Q: An exposed phenylalanine sits on a strand of the target, a RusA family crossover junction endodeoxyribonuclease from Oligoflexus, and a 63-residue minibinder is designed to cover it.

The target sequence is: MKRSPARNADRAQINVERQSVDTTKFTIPIEPEGKKEARRTRGGHVFKHPDTRKRMDEIAESICSQYQGELLRGPLQVLIVAYRSRPKSKPKAVYVDVKPDWDNISKLVCDAATQSGVLWDDDCQIVDGRSIKLYAPPGEPGWIELFVRRHPAATLSKQAAAVSTEALWDTMYVA

The starting binder is: MSDMDRLMELVDALRELPEARGNPDPESAAKMQEALEEIQRIVEKMIDEGHPGAQVYVDMFLN

Structure prediction before any mutation:
């Protein structure tokens, strides 16, 4: 059976090893607020805003109380859905386009997850992260949903790794 | 089981089907179609209930 250069290249480009993975959901009944500015004393000592510390502790405890699994290792996908309580002035808006900033909310939640000590070692494990700012249904308090899973395609297949090495040599004929 | 839990289960099941792994067969193709239809129904229901995050979940985790 004869190989064609096009089929070798196709194998090298598309083949990853797929892992069976479960997604873990956390429903965190905490209004999605951002980190507040650090306070400074007259002597220049800096400390975390009490509201931010309390909020982080509440989120971390919520995660700790809900998580039954082992510490997640390796590359992760993370989704943060922040539902802000809806003001009466915005009965139809879907997205929150006011402060706190998107990255501020994301950082608070990820720091709290790390602080929980039960979910992952370090934020650097998040290789694919998304967060979104939405309004809650009218009359409901805000909350946060956190979804986490190990990346299902983090490793090249044995076939792909072998083909890219050997096929490159086979198909690179120099005129 | 909550709608979100069911949605997560369907998305996870879809990724395990041979069709999603590039190994199609008639049974897995039928199961994939059924799962996609059910996902769509659940997402539409959740959006109507004010939970548009359901669509974001599917967009991110179905790939």
């Amino acid at each position: 059976m004869k190989r064609s250069p096009a089929r070798n290249a196709d194998r090298a480009q598309i083949n990853v090893e797929r892992q069976s993975v479960d997604t873990t959901k956390f429903t965190i009944p905490i209004e999605p607020e951002g980190k507040k500015e650090a306070r400074r004393t007259r002597g220049g000592h800096v400390f975390k805003h009490p509201d931010t510390r309390k909020r982080m502790d509440e989120i971390a405890e919520s995660i700790c109380s809900q998580y039954q699994g082992e510490l997640l290792r390796g590359p992760l996908q993370v989704l943060i859905v922040a539902y802000r309580s809806r003001p009466k002035s915005k009965p139809k808006a879907v997205y929150v386009d006011v402060k706190p900033d998107w990255d501020n909310i994301s950082k608070l939640v990820c720091d709290a997850a790390t602080q929980s000590g039960v979910l992952w070692d370090d934020d650097c494990q998040i290789v694919d992260g998304r967060s979104i700012k939405l309004y809650a249904p009218p009359g409901e308090p805000g909350w946060i949903e956190l979804f986490v899973r190990r990346h299902p395609a983090a490793t090249l297949s044995k076939q792909a790794a072998a083909v890219s090495t050997e096929a490159l040599w086979d198909t690179m004929y120099v005129a | 089981m909550s709608d979100m839990d069911r949605l997560m289960e369907l998305v996870d099941a879809l990724r395990e089907l041979p069709e999603a792994r590039g190994n199609p067969d008639p049974e897995s193709a039928a199961k994939m179609q059924e799962a996609l239809e059910e996902i769509q129904r659940i997402v539409e229901k959740m959006i109507d209930e004010g939970h548009p995050g359901a669509q974001v979940y599917v967009d991110m985790f179905l790939n």

How do the two meet?

A: The structures and binding outcomes here are all computer predictions, not measurements. That phenylalanine is the target's F147, which touches M4 and M8 from the binder's first helix, and Y57 and F61 from its third. The third helix also lies across the target's L79, while the binder's D5 forms a salt bridge with the target's K25. Each variant makes one change to the binder and is compared with the baseline, the best design so far.

Q: What does G53I do, early in the third helix?

A: It scores below the baseline. The glycine's backbone hydrogen-bonds to the target's Y83, and with isoleucine the model finds no reliable placement for the binder. A branched side chain probably prevents such a close approach.

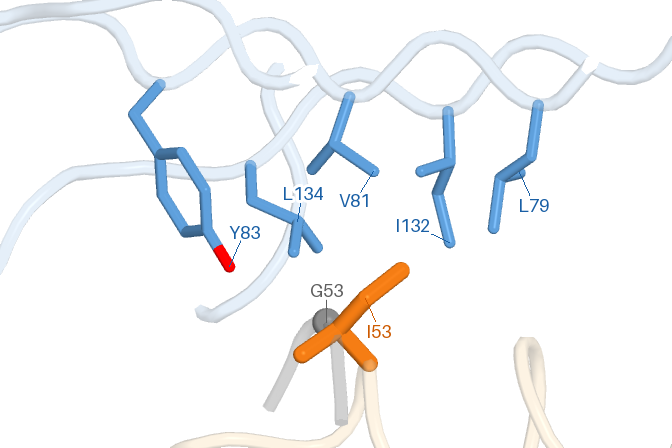
G53I is shown near the target's Y83, I132 and L134, with the old side chain gray, the new one orange and target residues blue. Only one of the repeated predictions is pictured each time, with dashes for its possible hydrogen bonds; some don't hold up in repeat predictions, and the text doesn't count them.

Q: And M8K, in the first helix?

A: That variant underperforms badly in silico. Methionine rests against the target's T23, K25 and F147, whereas lysine leaves the binding position uncertain. The likely cost is putting a positive charge on a greasy patch, beside another lysine.

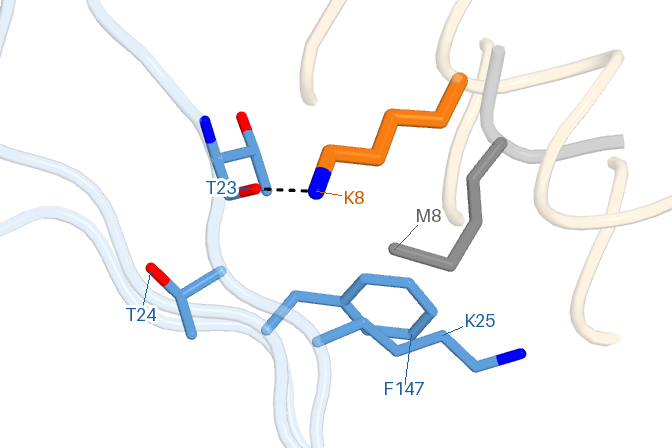
M8K is shown with the target's T23, K25 and F147.

Q: How does F61Q fare, near the binder's end?

A: It scores far below the baseline. The phenylalanine contacts the target's L79, F147 and R149, and its backbone hydrogen-bonds to R149. No dependable complex emerges with glutamine, which keeps the same backbone atoms, so the broad nonpolar ring seems to be what matters.

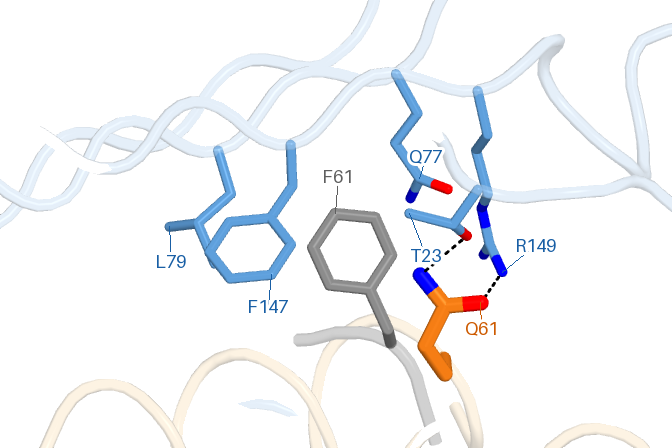
F61Q is shown with the target's L79, F147 and R149.

Q: What about E9L, in the first helix?

A: It scores about level with the baseline. Neither glutamate nor leucine keeps in contact with the target, so the added hydrophobic surface apparently has nothing to cover.

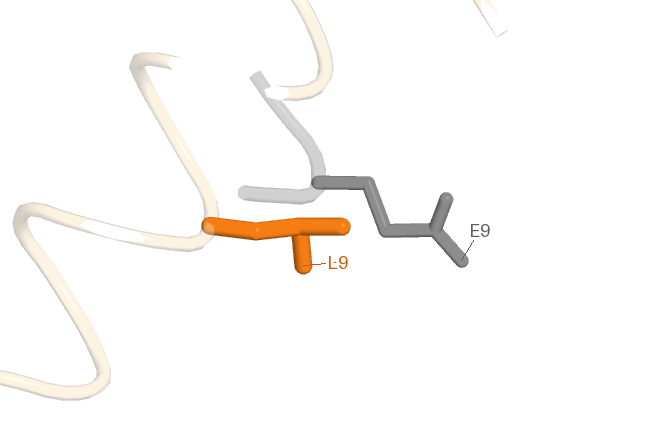
E9L is shown with no target residue close enough to draw.

Q: What happens with M60D, in the third helix?

A: The variant scores far below the baseline. Methionine spans the target's V78, L79, D128, G129 and R130, but aspartate yields no convincing arrangement. It is too short to cover that surface, and its charge may clash with D128, despite the nearby arginine.

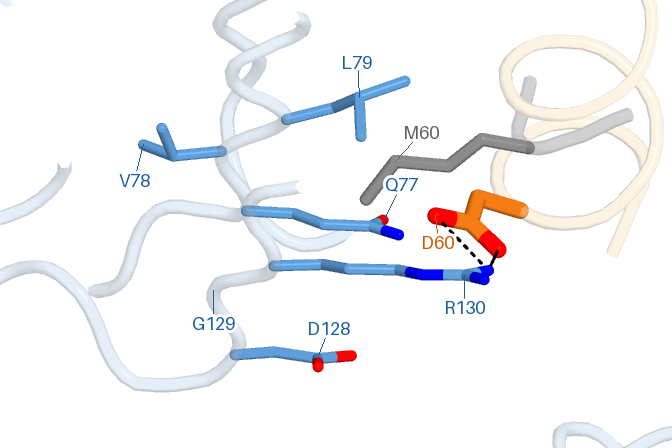
M60D is shown with the target's L79, D128 and R130.

Q: And R21Q, in the loop after the first helix?

A: The result is essentially a tie. Arginine only grazes the target's R18 and S20, and glutamine makes no lasting contact. The binder's R15 also slips off the target's R149, at no evident cost.

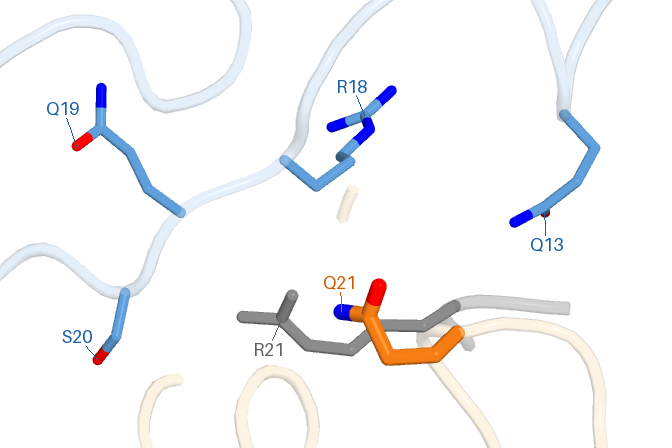
R21Q is shown near the target's R18 and S20.

Q: What does D12S do, in the first helix?

A: It roughly matches the baseline. Aspartate sits near a like charge, the target's D22, and serine removes that pairing without gaining a stable contact. The binder's R15 again leaves the target's R149. Any repulsion from D22 appears to cost little.

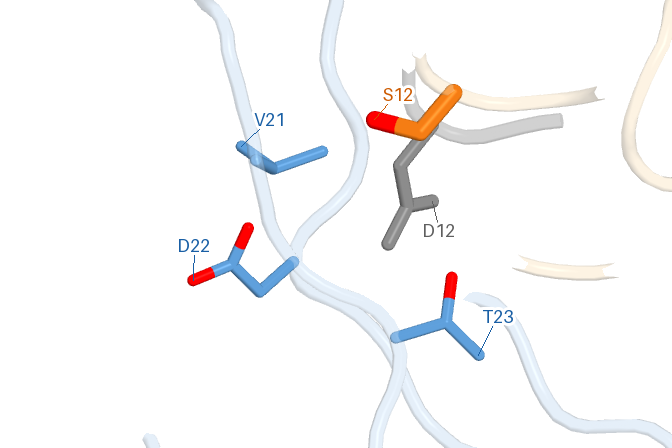
D12S is shown with the target's V21, D22 and T23.

Q: How does M60A compare?

A: It underperforms in silico. Of the methionine's target partners, alanine keeps only R130, though its backbone gains a hydrogen bond to Q77. Elsewhere, the binder's F61 reaches the target's T23, and its R15 loses R149. The gains seemingly cannot make up for the surface left uncovered.

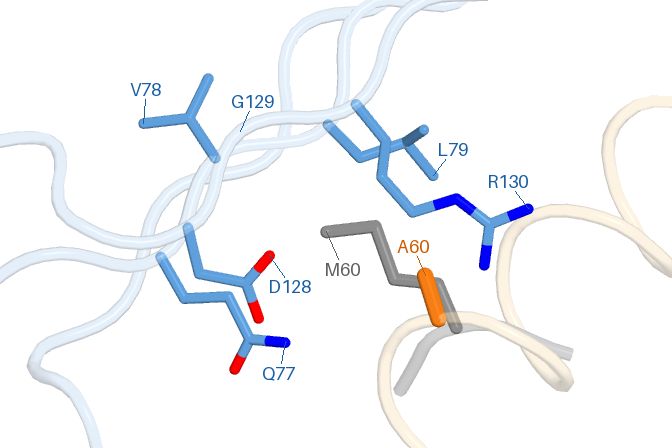
M60A is shown with the target's Q77, L79 and R130.

Q: What about P52H, at the start of the third helix?

A: It outperforms the baseline in silico and takes its place. Proline touches the target's L134, while histidine lies against V94 in a target loop. The binder shifts, its H51 gaining the target's P137 and its Y57 losing T23. The benefit could come from the ring's reach or from the new seating.

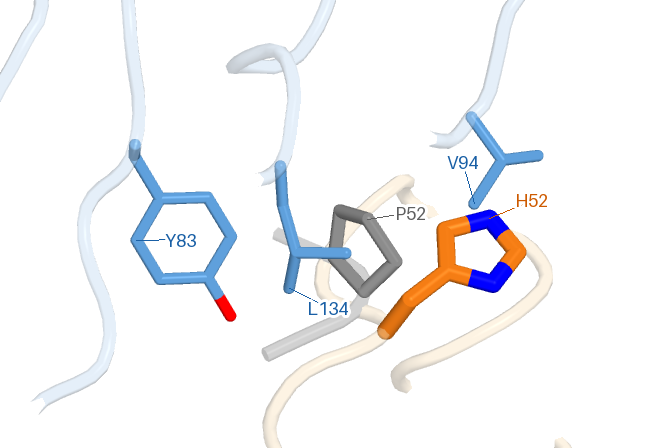
P52H is shown with the target's Y83, V94 and L134.

Q: With H52 in place, what does Y57R do, midway along that helix?

A: It scores far below the new baseline. Tyrosine lies on the target's L79 and F147, and with arginine the model cannot settle the binder anywhere. These nonpolar partners presumably suit a ring much better than a charge they cannot neutralize.

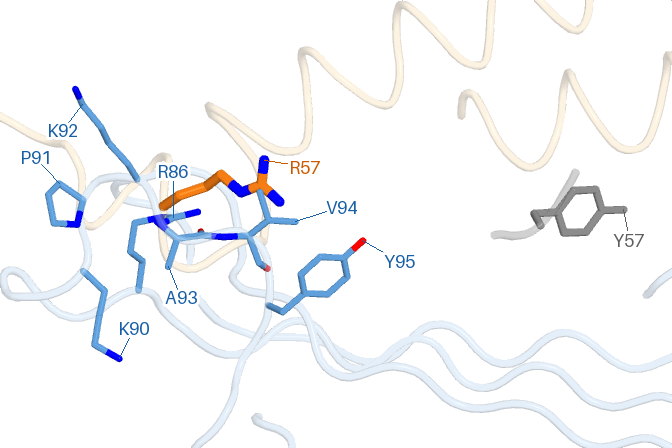
The Y57R variant is laid onto the earlier design's pose, with target residues including R86, K92, V94 and Y95.

Q: And M60F?

A: This variant scores above the baseline, so F60 is carried forward. Methionine by now touches the target's Q77, V78, L79, D128 and R130, and phenylalanine keeps them all and adds G129. A flat ring plausibly covers these strands more fully. The binder also moves, and its D12 gains hydrogen bonds to the target's T23, including its backbone, which may contribute.

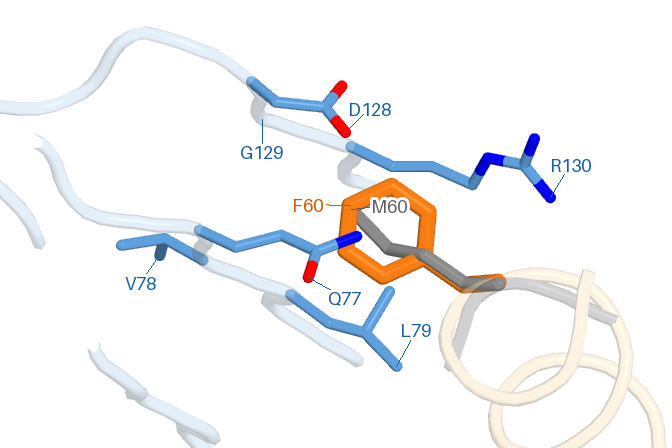
M60F is shown with the target's Q77 to L79 and D128 to R130, with the old binder laid onto the new pose.

Q: How does R15T fare, late in the first helix?

A: It outperforms in silico and becomes the baseline, together with H52 and F60. Arginine sits near the target's R149, positive beside positive. Threonine instead hydrogen-bonds to R149 and nestles against V21 and P152, probably turning a repulsion into a fit. As the binder resettles, its D12 touches the target's V21, its E16 hydrogen-bonds to the V21 backbone, and its F61 backbone regains the bond to R149.

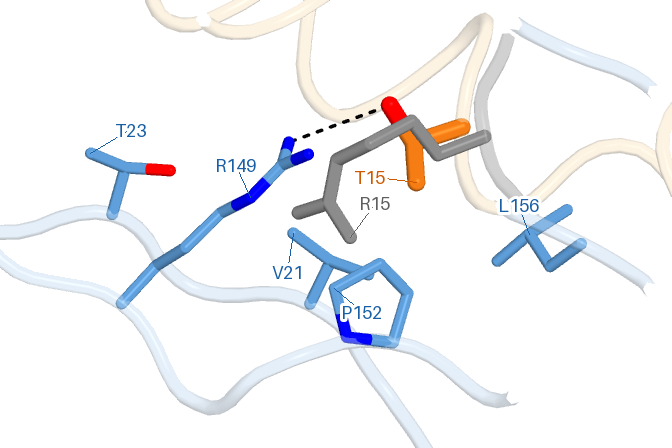
R15T is shown with the target's V21, R149 and P152.

Q: What happens with F60L?

A: It scores below the baseline. Leucine holds the target's L79 and R130 but gives up Q77, V78, D128 and G129. The binder shifts, and its E16 gains a hydrogen bond to the target's S20, while its T15 loses V21 and its L36 loses L168. As with alanine, being nonpolar seems insufficient without enough reach.

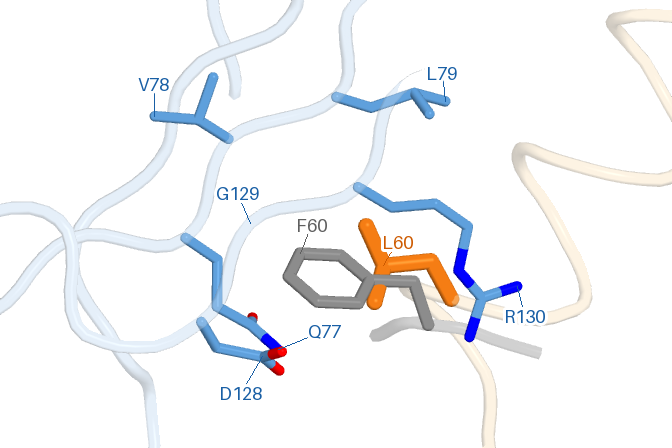
F60L is shown with the target's Q77 to L79 and D128 to R130.

Q: What about Q40E, in the second helix?

A: The two score about the same. Glutamine just brushes the target's M172 and Y173, and glutamate has no regular partner. The binder moves and its L36 leaves the target's L168, suggesting that this edge contributes little.

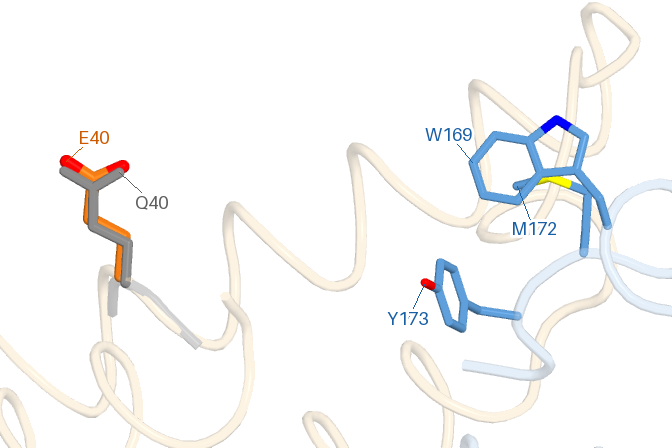
Q40E is shown with the target's W169, M172 and Y173.

Q: And L36I, a turn earlier?

A: It performs on a par with the baseline. Leucine touches L168 and M172 on a target helix, and isoleucine touches W169 and M172, an apparently even trade of nonpolar contacts.

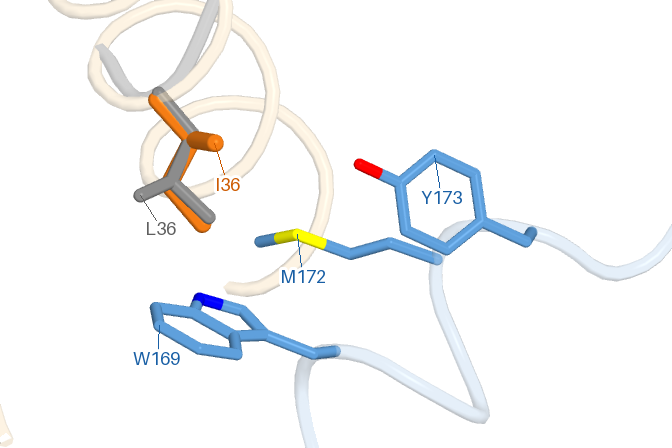
L36I is shown with the target's W169 and M172, with the old binder laid onto the new pose.

Q: What does L36R do?

A: It also scores about level. Arginine gives up the leucine's contacts with the target's L168 and M172 and forms no persistent ones, while the binder shifts and its F61 meets the target's T23. Even a charge is tolerated, so this patch looks dispensable.

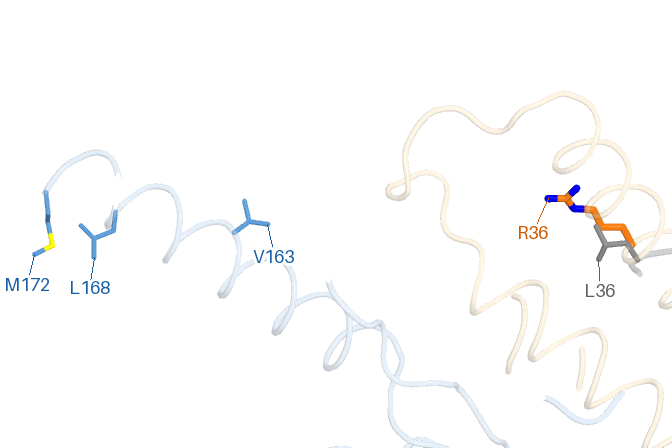
L36R is shown with the target's V163, L168 and M172.

Q: How does R21H compare?

A: There is little difference from the baseline. Arginine now rests on the target's L156, whereas histidine only skims S157. The binder's T15 loses its hydrogen bond to the target's R149, and its L36 loses L168. The tie hints that T15's value does not rest on that bond alone.

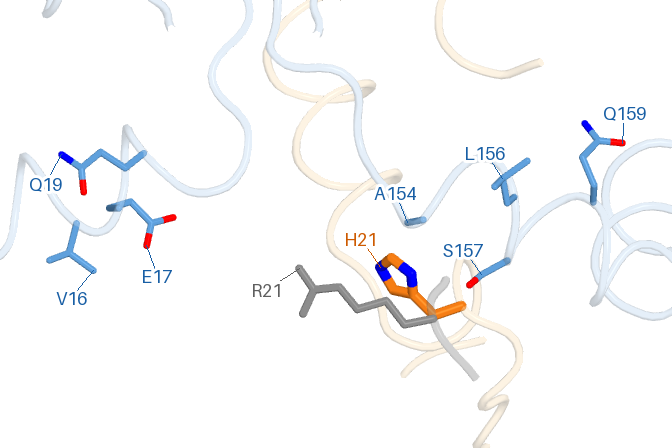
R21H is shown with the target's L156, S157 and Q159.

Q: And R21L?

A: It comes out roughly even. Leucine meets the target's A160 in place of L156, and the binder shifts, its L36 again leaving the target's L168. Glutamine, histidine and leucine all fare like arginine, so this loop position appears to have little preference.

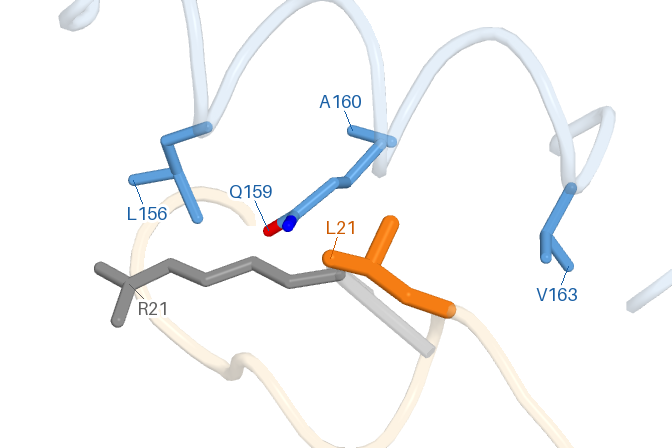
R21L is shown with the target's L156 and A160, with the old binder laid onto the new pose.

Q: Which design is best overall?

A: The one carrying P52H, M60F and R15T, which scores far above the starting binder and has a confidently predicted interface.

Its sequence is: MSDMDRLMELVDALTELPEARGNPDPESAAKMQEALEEIQRIVEKMIDEGHHGAQVYVDFFLN

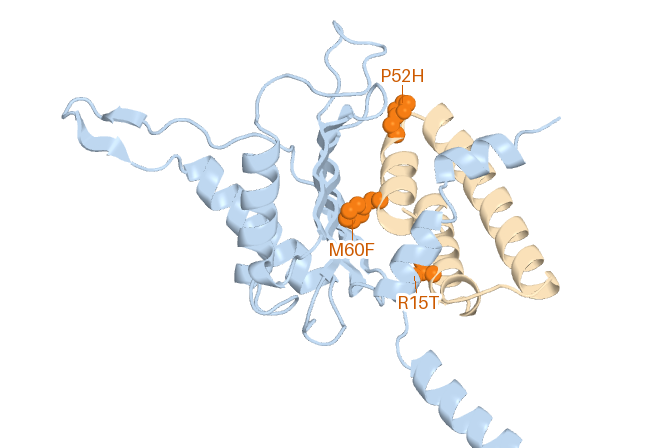
The whole final complex is shown with the target pale blue, the binder pale orange and the side chains that differ from the start as orange spheres.

Q: What does this target want from a binder?

A: The predictions favor nonpolar coverage of its strands around L79 and F147, supplied by the binder's M8, Y57 and F61. Lysine, arginine and glutamine, respectively, sharply reduce predicted binding at those positions. Binder position 60 favors a large side chain that spans the target's Q77 to L79 and D128 to R130. Phenylalanine does best there, while alanine, leucine and especially aspartate are to be avoided.

Around that core, the predictions favor glycine over a bulky isoleucine at binder position 53, close to the target's Y83, and histidine over proline at 52, within reach of the target's V94. At binder position 15, a small, neutral threonine suits the target's V21, R149 and P152 better than an arginine that brings like charges together. The changes tried at binder positions 9, 12, 21, 36 and 40 make little difference. The modelled interface depends most on keeping the central strands well covered, with charged side chains kept off their nonpolar surface.